Client: What surface does the binder cover on this DUF4240 domain-containing protein from Actinomycetes?

Target: MTEDEFWALLETCRPSAPDPEADHLAPALTDHLAEGPVPAVTGFAEQLSQALYRLDRREFGEELSADEFLYTRAAVVAAGRAEYERALADPARFRRYAAEYVWAEALLYVPDQAYERLTGETWDRATAHSYESYSHTEGWADVPEEQAAPTDGRADAPESGSDRRPPAPRR

Starting nanobody: QVQLVESGGGLVRTGGSLRLSCAASGSIDRIKRMKWYRQAPGLQREWIATINIFGYTKYASSVEGRFTGSRENEETVYLYLNNLEPEDTAVYYCEVFDPPRLEAYWGQGTQVTVSS

Predicted structure:
């Protein structure tokens, strides 16, 4: 899947009603990808991981927890190519998503769900870039150590993934 | 499985107010974003409000300024319907989405009827 095909697929599957959290976009993407072939699913995962990786920089995530930052990056991707490119060029635009708690965790499960539906197997494939927060070391050269390790007491994490649960809600 | 129960619907006059509630139960391990939809007879279901896990709200332009959503707790949200008009007559539904499963859960709905 090319980068152009990735963004075109998001637009093809976009619901007509507002869906900034990808609650309807993610199932539509999954339904489409689950029709095959497998290279479309793995290619989608690769493009999604690259898009998330480009946003994995201090200027976007410096005040966010690992999970907040991941879900916020996913929301910017879910918003489509034009908004993604604008946010990539302007950290203030990205920070509006963070300030409004716009989280698109659902988008992160699309490749796993599509792969499992198509093949009957759980996906354990790695992408060229991790979508895990802080994995883009060059974008975080001055990150304080206490923020560089997202260690929220999780038992396990995949090598290429992060904890997909949202941060704890307000008490 | 997540189960949703809407309540608070009824018959009101034009200009009246109602408070709808949506209570979620079942296999919920965390607070979930909750959305309100409505469906008038012969029309498609229309999104009207979103209440996120922190209580921040967004509204469709058709109800903005008249409807107010709020979060009571991890399982319960409200939708306050003010300045109701006959065009607001519909069944009102809440939706919870489960990101890991990519599954939407819906309640059975609560009827709102606005008379002249």
């Amino acid at each position: 899947m090319t980068e152009d095909e990735f963004w075109a697929l998001l637009e093809t599957c976009r619901p007509s009603a507002p869906d900034p959290e990808a609650d309807h976009l993610a199932p539509a993407l999954t339904d489409h990808l689950a029709e095959g072939p497998v290279p479309a699913v793995t290619g989608f995962a690769e493009q999604l991981s690259q898009a998330l990786y480009r946003l994995d920089r201090r200027e976007f995530g410096e005040e966010l927890s690992a999970d907040e930052f991941l879900y916020t990056r996913a929301a910017v991707v879910a918003a489509g190519r034009a908004e993604y490119e604008r946010a990539l060029a302007d950290p203030a635009r990205f920070r509006r998503y963070a300030a409004e708690y716009v989280w698109a965790e659902a988008l992160l499960y699309v490749p796993d769900q599509a792969y499992e539906r198509l093949t009957g197997e759980t996906w354990d494939r790695a992408t060229a870039h991790s979508y895990e927060s802080y994995s883009h070391t060059e974008g975080w050269a001055d990150v304080p150590e206490e923020q560089a390790a997202p260690t929220d007491g999780r038992a396990d994490a995949p090598e290429s993934g992060s904890d997909r649960r949202p941060p704890a809600p307000r008490r | 499985q997540v189960q949703l129960v809407e309540s608070g619907g009824g018959l009101v006059r034009t200009g009246g107010s109602l408070r709808l509630s949506c209570a979620a139960s079942g296999s919920i391990d965390r607070i979930k974003r909750m959305k309100w939809y409505r469906q008038a007879p012969g029309l498609q279901r229309e999104w009207i409000a979103t209440i996120n896990i922190f209580g921040y709200t967004k509204y469709a332009s058709s109800v903005e300024g008249r409807f107010t959503g709020s979060r009571e707790n991890e399982e319960t949200v409200y939708l306050y319907l003010n300045n109701l008009e006959p065009e607001d007559t519909a069944v009102y539904y809440c939706e919870v989405f489960d990101p890991p499963r990519l599954e939407a859960y819906w309640g059975q709905g609560t009827q709102v009827t606005v008379s002249s």

Consultant: An acidic loop bearing Glu21 and Asp23, an aromatic loop bearing Tyr101 and Trp103, and a helical face including Ala26, Thr30, Ala106 and Tyr109. The binder's CDR1 meets the first, CDR2 the second and CDR3 the third. Numbering is sequential along each chain, not by an antibody scheme. All structures and outcomes here are computer predictions, not measurements.

Client: Does valine in place of the binder's Asn52 disrupt association with the target?

Consultant: No, association is predicted to improve. Asn52, in CDR2, only grazes the target's Glu100 and Tyr101, whereas valine rests against Tyr101, and a nonpolar side chain probably suits that ring better. The binder also shifts, bringing its Lys32 to the target's Trp103 and Glu105 while giving up contacts with Pro18 and Asp19. This variant becomes the incumbent, the best design so far and the base for further changes.

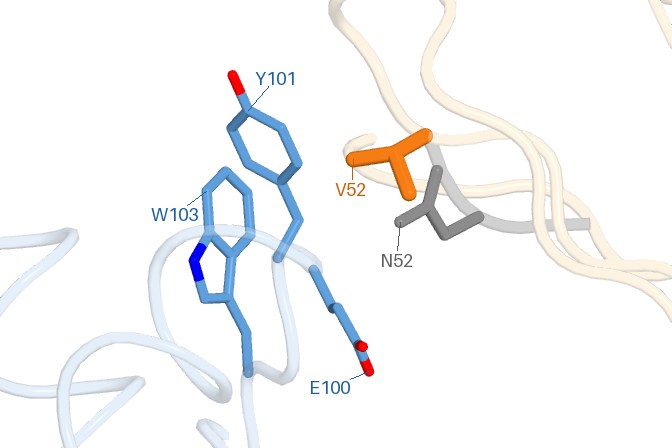
Valine in place of Asn52 near the target's Glu100, Tyr101 and Trp103, with the old side chain gray, the new one orange and target residues blue. Only one of the repeated predictions is pictured each time, with dashes for its possible hydrogen bonds; the text goes by what most predictions agree on, which may be fewer bonds.

Client: Where does lysine in place of Thr50 stand against the incumbent?

Consultant: Ahead in predicted binding, so it is carried forward. This CDR2 threonine hardly reaches the target's Glu21. Lysine forms a salt bridge with it and hydrogen bonds to the target's backbone at Glu100 and Tyr101, so length and positive charge both seem useful. The binder's Lys58 meanwhile switches from Glu21 to Glu100.

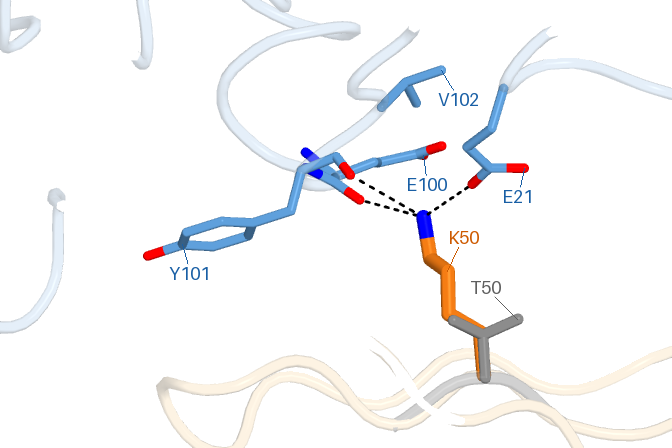
Lysine in place of Thr50 near the target's Glu21, Glu100 and Tyr101, with the old binder laid onto the new pose.

Client: Gain, loss or no change from glutamate in place of Phe54, tyrosine in place of Phe97, tryptophan in place of Pro100 and phenylalanine in place of Leu102?

Consultant: A predicted gain, and all four enter the incumbent. In CDR3, Trp100 keeps proline's contacts with the target's Tyr109 and Gln113 and adds Asp112. Phe102 fills leucine's site and adds the target's Val110, while Tyr97 gains a hydrogen bond to the backbone of Asp23. In CDR2, Glu54 still lies against the target's Tyr101 and Trp103, though close to the like-charged Glu68. Broader coverage of the helices may help, but this trial cannot credit any one change.

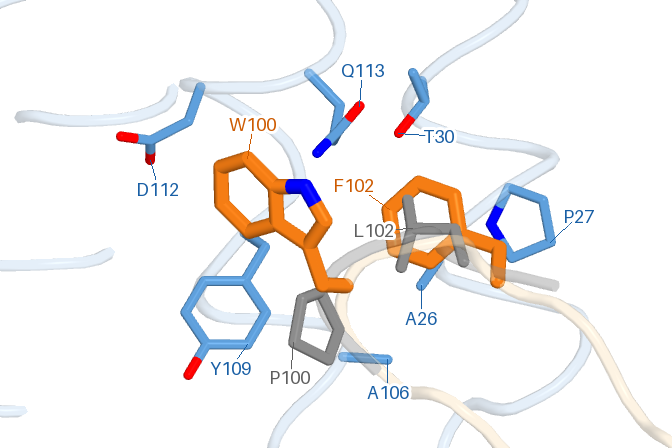
Phenylalanine in place of Leu102 and tryptophan in place of Pro100, with the target's Ala26, Thr30, Ala106, Tyr109, Asp112 and Gln113.

Client: Rate asparagine in place of Arg33, serine in place of Lys35, leucine in place of Lys58 and asparagine in place of Pro99: helps, hurts or neutral?

Consultant: The set hurts predicted binding badly. The binder takes a different pose, without the salt bridges those three basic residues made to the target's Glu21, Asp23 and Glu100. Asn99 does hydrogen bond to the target's Glu105. Removing so much positive charge opposite an acidic surface is a plausible cause, though the proline change could also contribute.

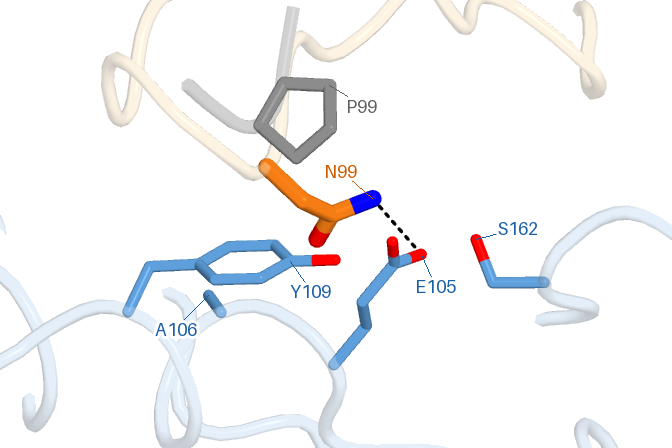
Asparagine in place of Pro99 near the target's Glu105, Ala106 and Tyr109, with the old binder laid onto the new pose.

Client: Classify threonine in place of Lys50, tyrosine in place of Glu54, phenylalanine in place of Tyr97 and proline in place of Trp100: enhancing, neutral or detrimental?

Consultant: Strongly detrimental to predicted affinity. No reliable pose emerges, so there are no new contacts to read. Undoing the binder's Lys50 removes a charge that helped on its own, but the other changes may share the blame.

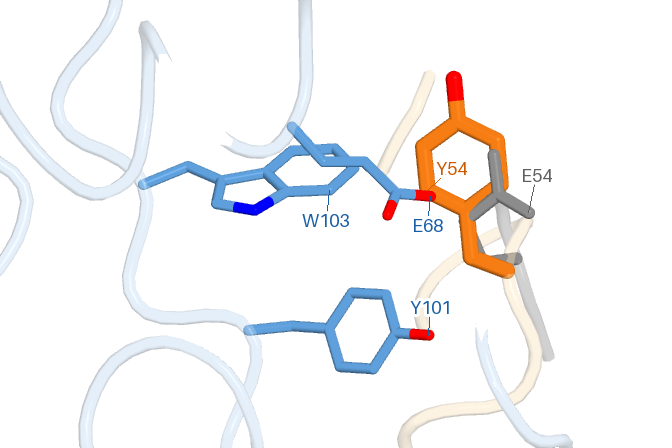
Tyrosine in place of Glu54 near the target's Glu68, Tyr101 and Trp103, with the variant laid onto the earlier pose.

Client: Does tyrosine in place of Pro99 disrupt association?

Consultant: Yes, severely, in the prediction. Tyrosine touches the same target residues as this CDR3 proline: Glu105, Ala106 and Tyr109. But the binder shifts, pulling its Lys32 off the target's Tyr71 and Trp103, and its Val52 off Tyr101. Proline's compact, rigid ring may hold the loop in a shape that lets those contacts form.

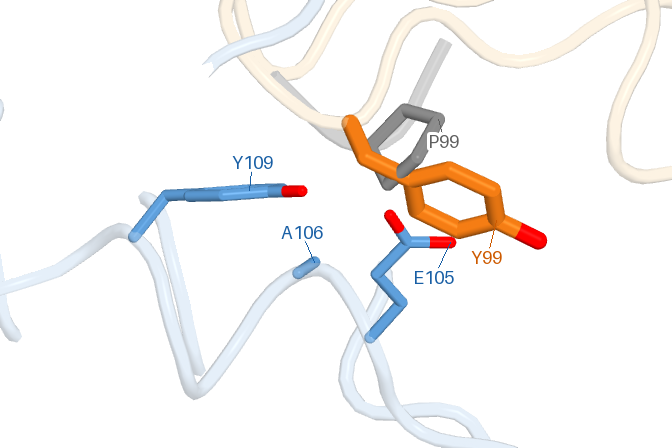
Tyrosine in place of Pro99, with the target's Glu105, Ala106 and Tyr109.

Client: Where does serine in place of Val52 stand against the incumbent?

Consultant: Far behind in modelled binding. Valine nestles against the target's Tyr101 and Trp103, while serine makes no lasting contact, and the binder's nearby Glu54 loses its packing too. Together with the original asparagine, this suggests that the site prefers a nonpolar side chain to a polar one.

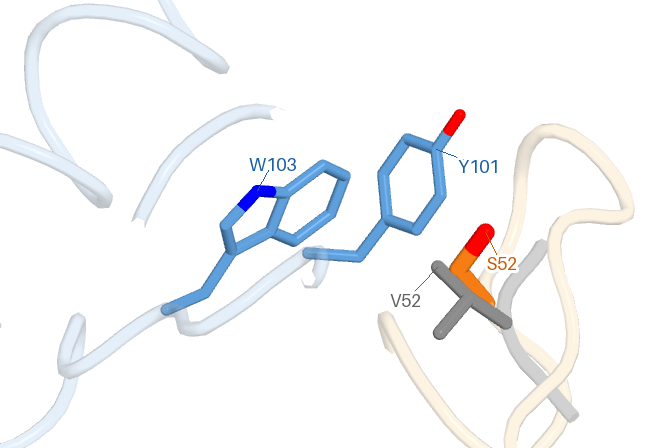
Serine in place of Val52, with the target's Tyr101 and Trp103.

Client: Gain, loss or no change from tyrosine in place of Lys50?

Consultant: A predicted loss. Tyrosine only brushes the target's Glu100, giving up the salt bridge to Glu21 and both backbone hydrogen bonds. Size alone apparently cannot stand in for lysine's charged tip.

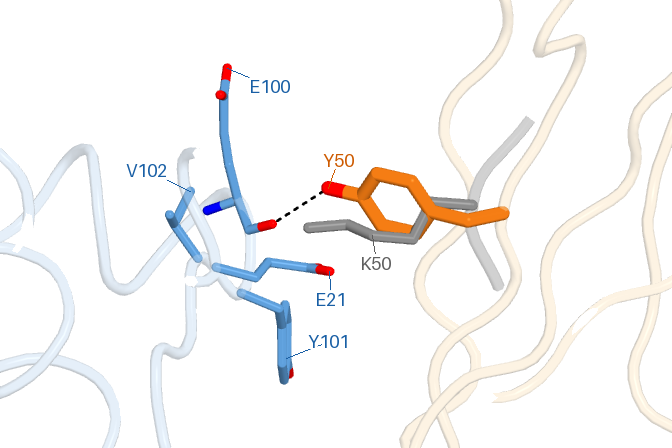
Tyrosine in place of Lys50, with the target's Glu21, Glu100 and Tyr101.

Client: Rate phenylalanine in place of Glu54, serine in place of Tyr56, phenylalanine in place of Tyr97 and leucine in place of Phe102.

Consultant: They hurt predicted binding greatly, and the binder finds no dependable placement. Three changes restore starting residues, while the fourth removes a CDR2 ring that lay against the target's Glu100 and Tyr101. That ring may matter, but it is not tested separately here.

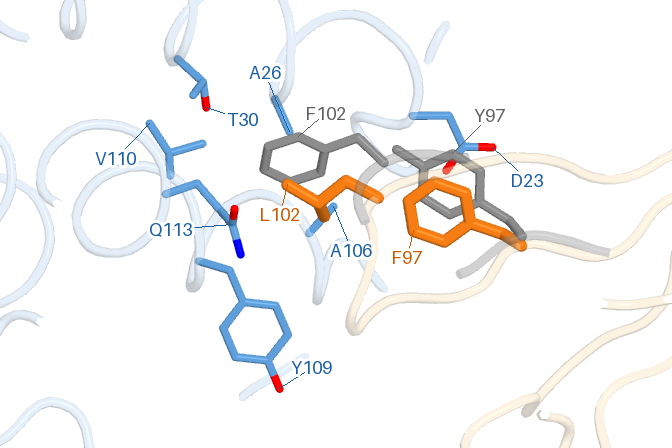
Leucine in place of Phe102 and phenylalanine in place of Tyr97 near the target's Asp23, Ala26, Thr30 and Ala106, with the variant laid onto the earlier pose.

Client: How would you classify asparagine in place of Phe102?

Consultant: Highly detrimental to computed affinity. Phenylalanine sits among the target's Ala26, Pro27, Thr30, Ala106, Val110 and Gln113. Asparagine keeps only Pro27 and a hydrogen bond to Gln113, and the binder's Trp100 loses some packing as well. A small polar group seems a poor filler for this largely nonpolar site.

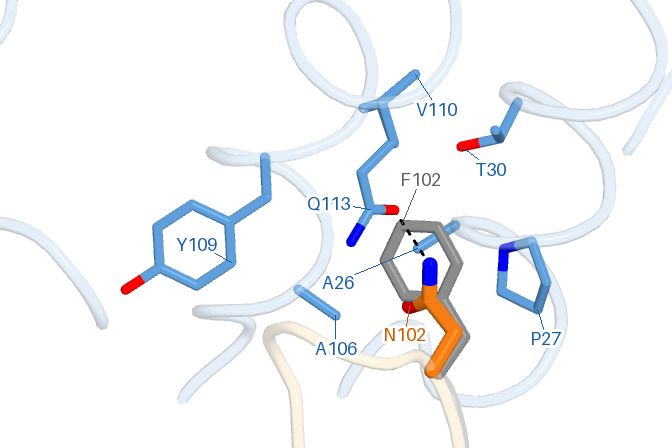
Asparagine in place of Phe102, with the target's Ala26, Pro27, Thr30, Ala106, Val110 and Gln113.

Client: Does arginine in place of Tyr97 disrupt association?

Consultant: Yes, the prediction is weaker. Arginine trades tyrosine's backbone hydrogen bond for a salt bridge with the same target residue, Asp23, and the binder's Lys35 gains one there too. However, the binder's Ile53 leaves the target's Trp103, and Glu54 no longer rests on Glu68. The contacts don't fully explain the result, but extra salt bridges are no guarantee of a gain.

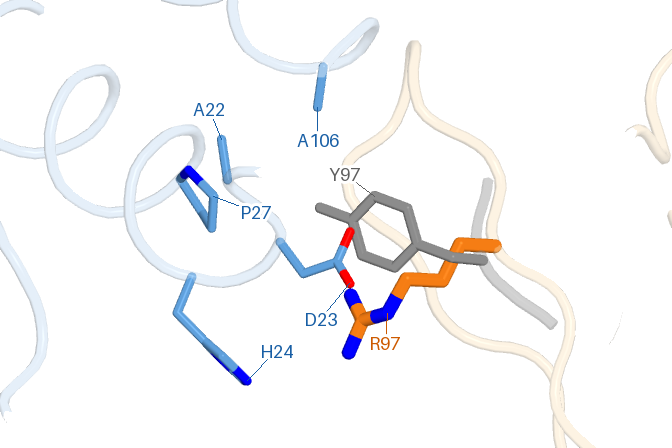
Arginine in place of Tyr97, with the target's Ala22, Asp23, His24 and Pro27.

Client: Where does lysine in place of Arg33 stand against the incumbent?

Consultant: Behind in predicted binding. This CDR1 arginine pairs with both Glu21 and Asp23 of the target. Lysine keeps Glu21 and touches Trp103, but loses Asp23 as the pose shifts. Arginine's broad charged group is probably better at spanning two carboxylates.

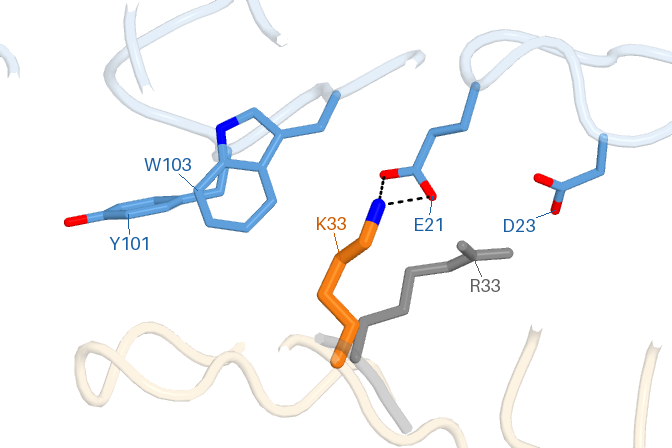
Lysine in place of Arg33, with the target's Glu21, Asp23 and Trp103.

Client: Gain, loss or no change from leucine in place of Pro99?

Consultant: A large predicted loss. Like tyrosine, leucine keeps proline's target neighbours, yet the pose moves. The binder's Lys32 again leaves the target's Tyr71 and Trp103, and Lys50 loses its hydrogen bond to Glu100. This points to proline's shape mattering more than nonpolar contact alone.

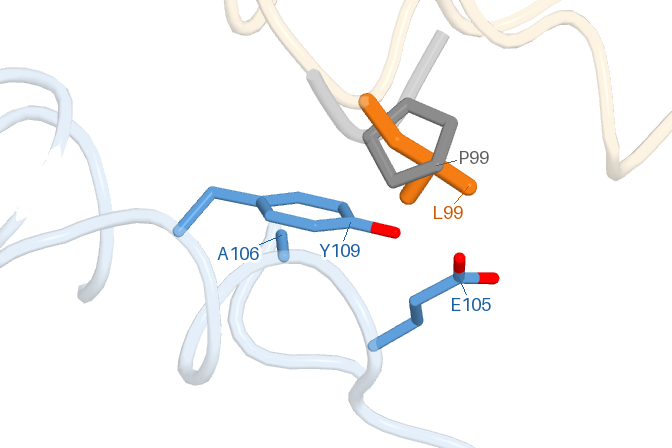
Leucine in place of Pro99, with the target's Glu105, Ala106 and Tyr109.

Client: Rate arginine in place of Phe102.

Consultant: It hurts predicted binding severely, leaving no trustworthy pose. Although the target is acidic overall, the site phenylalanine occupies is mostly nonpolar, and burying a charge there is likely to be costly.

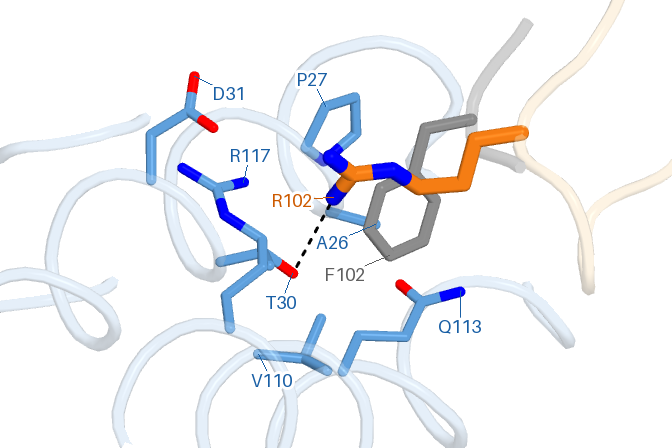
Arginine in place of Phe102, with the target's Ala26, Pro27, Thr30, Val110 and Gln113.

Client: Classify leucine in place of Lys35, isoleucine in place of both Tyr56 and Lys58, and tryptophan in place of Pro99.

Consultant: Very detrimental to predicted affinity, with no settled pose. The changes remove the lysines that pair with the target's Glu21 and Glu100, a ring against its Tyr101, and the CDR3 proline. Earlier trials make losing the proline a suspect, but the effects cannot be separated.

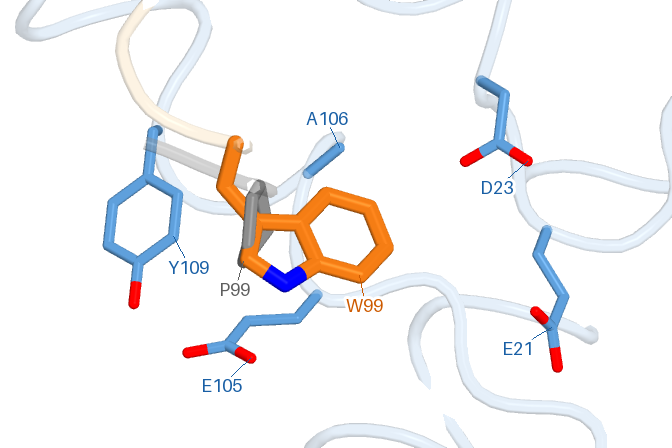
Tryptophan in place of Pro99, with the target's Glu105, Ala106 and Tyr109.

Client: Does phenylalanine in place of Tyr97, on its own, disrupt association?

Consultant: No, predicted association is about the same, and the incumbent keeps tyrosine. The ring still lies against the target's Asp23, without the backbone hydrogen bond. The hydroxyl therefore seems dispensable, and this change alone is unlikely to explain the earlier combinations that included it.

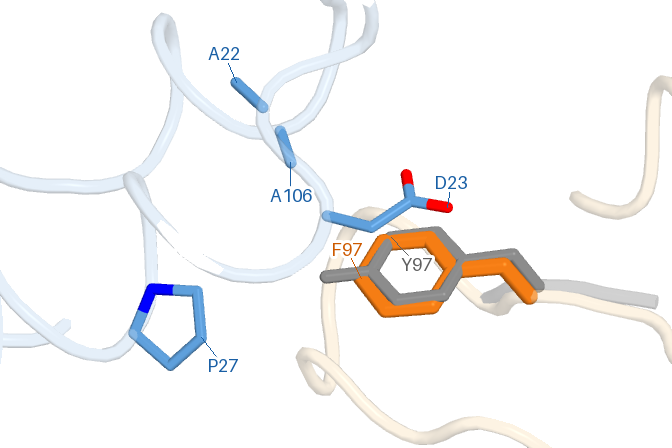
Phenylalanine in place of Tyr97, with the target's Ala22, Asp23, Pro27 and Ala106.

Client: Where does a variant stand with arginine in place of Lys32, threonine in place of Lys50, phenylalanine in place of Tyr97 and methionine in place of Phe102?

Consultant: Far behind the incumbent in predicted binding. The pose shifts, and Arg32 pairs with the target's Glu21 instead of Glu105. Thr50 touches the target's Tyr101 without lysine's polar bonds, Phe97 moves from Asp23 to Glu100, and Met102 has no stable contact. Altering positions 50 and 102 together plausibly loosens two anchors, though neither effect is isolated.

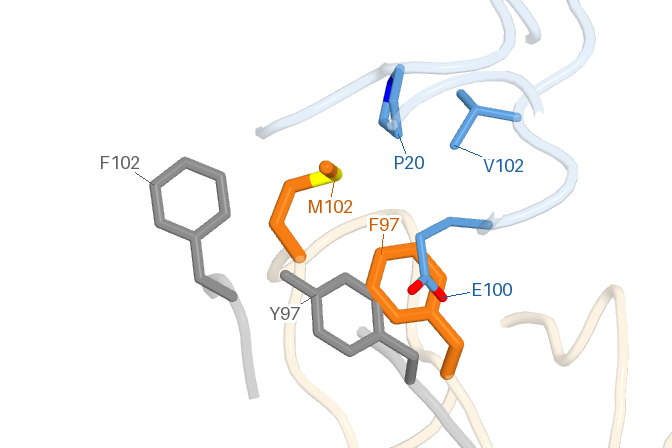
Methionine in place of Phe102 and phenylalanine in place of Tyr97, with the target's Pro20, Glu100 and Val102 and the old binder laid onto the new pose.

Client: Which design is best overall?

Consultant: The one from the third trial, carrying Lys50, Val52, Glu54, Tyr97, Trp100 and Phe102. It is predicted to bind far better than the start, with a confidently modelled interface.

Final design: QVQLVESGGGLVRTGGSLRLSCAASGSIDRIKRMKWYRQAPGLQREWIAKIVIEGYTKYASSVEGRFTGSRENEETVYLYLNNLEPEDTAVYYCEVYDPWRFEAYWGQGTQVTVSS

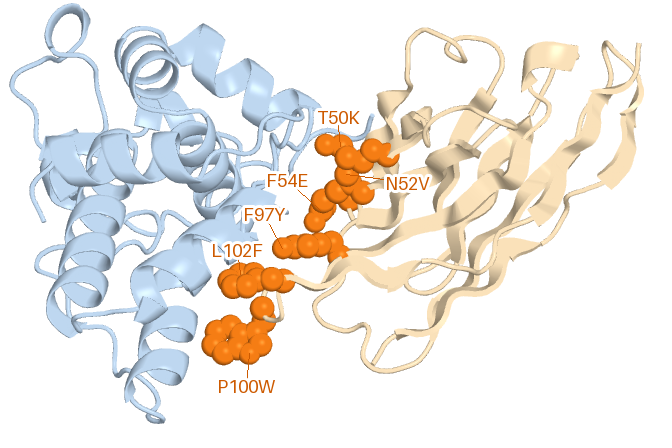
The whole final complex, with the target pale blue, the binder pale orange and the side chains that differ from the start as orange spheres.

Client: What does this target want from a binder?

Consultant: The predictions favor well-placed positive charge facing the target's Glu21 and Asp23, particularly the binder's Arg33 and Lys50. Its Lys32, Lys35 and Lys58 also form salt bridges, though none is tested alone. Against the target's Tyr101 and Trp103, they favor nonpolar valine at binder position 52. In CDR3, they favor either tyrosine or phenylalanine at 97, proline at 99 and a large nonpolar residue such as phenylalanine at 102. The binder's Glu54 and Trp100 belong to the best design, but their separate value is unknown.

The predictions argue against polar residues at binder positions 52 and 102, bulkier replacements for Pro99, arginine at 97, and giving up Arg33 or Lys50, even when the substitute for arginine carries the same charge.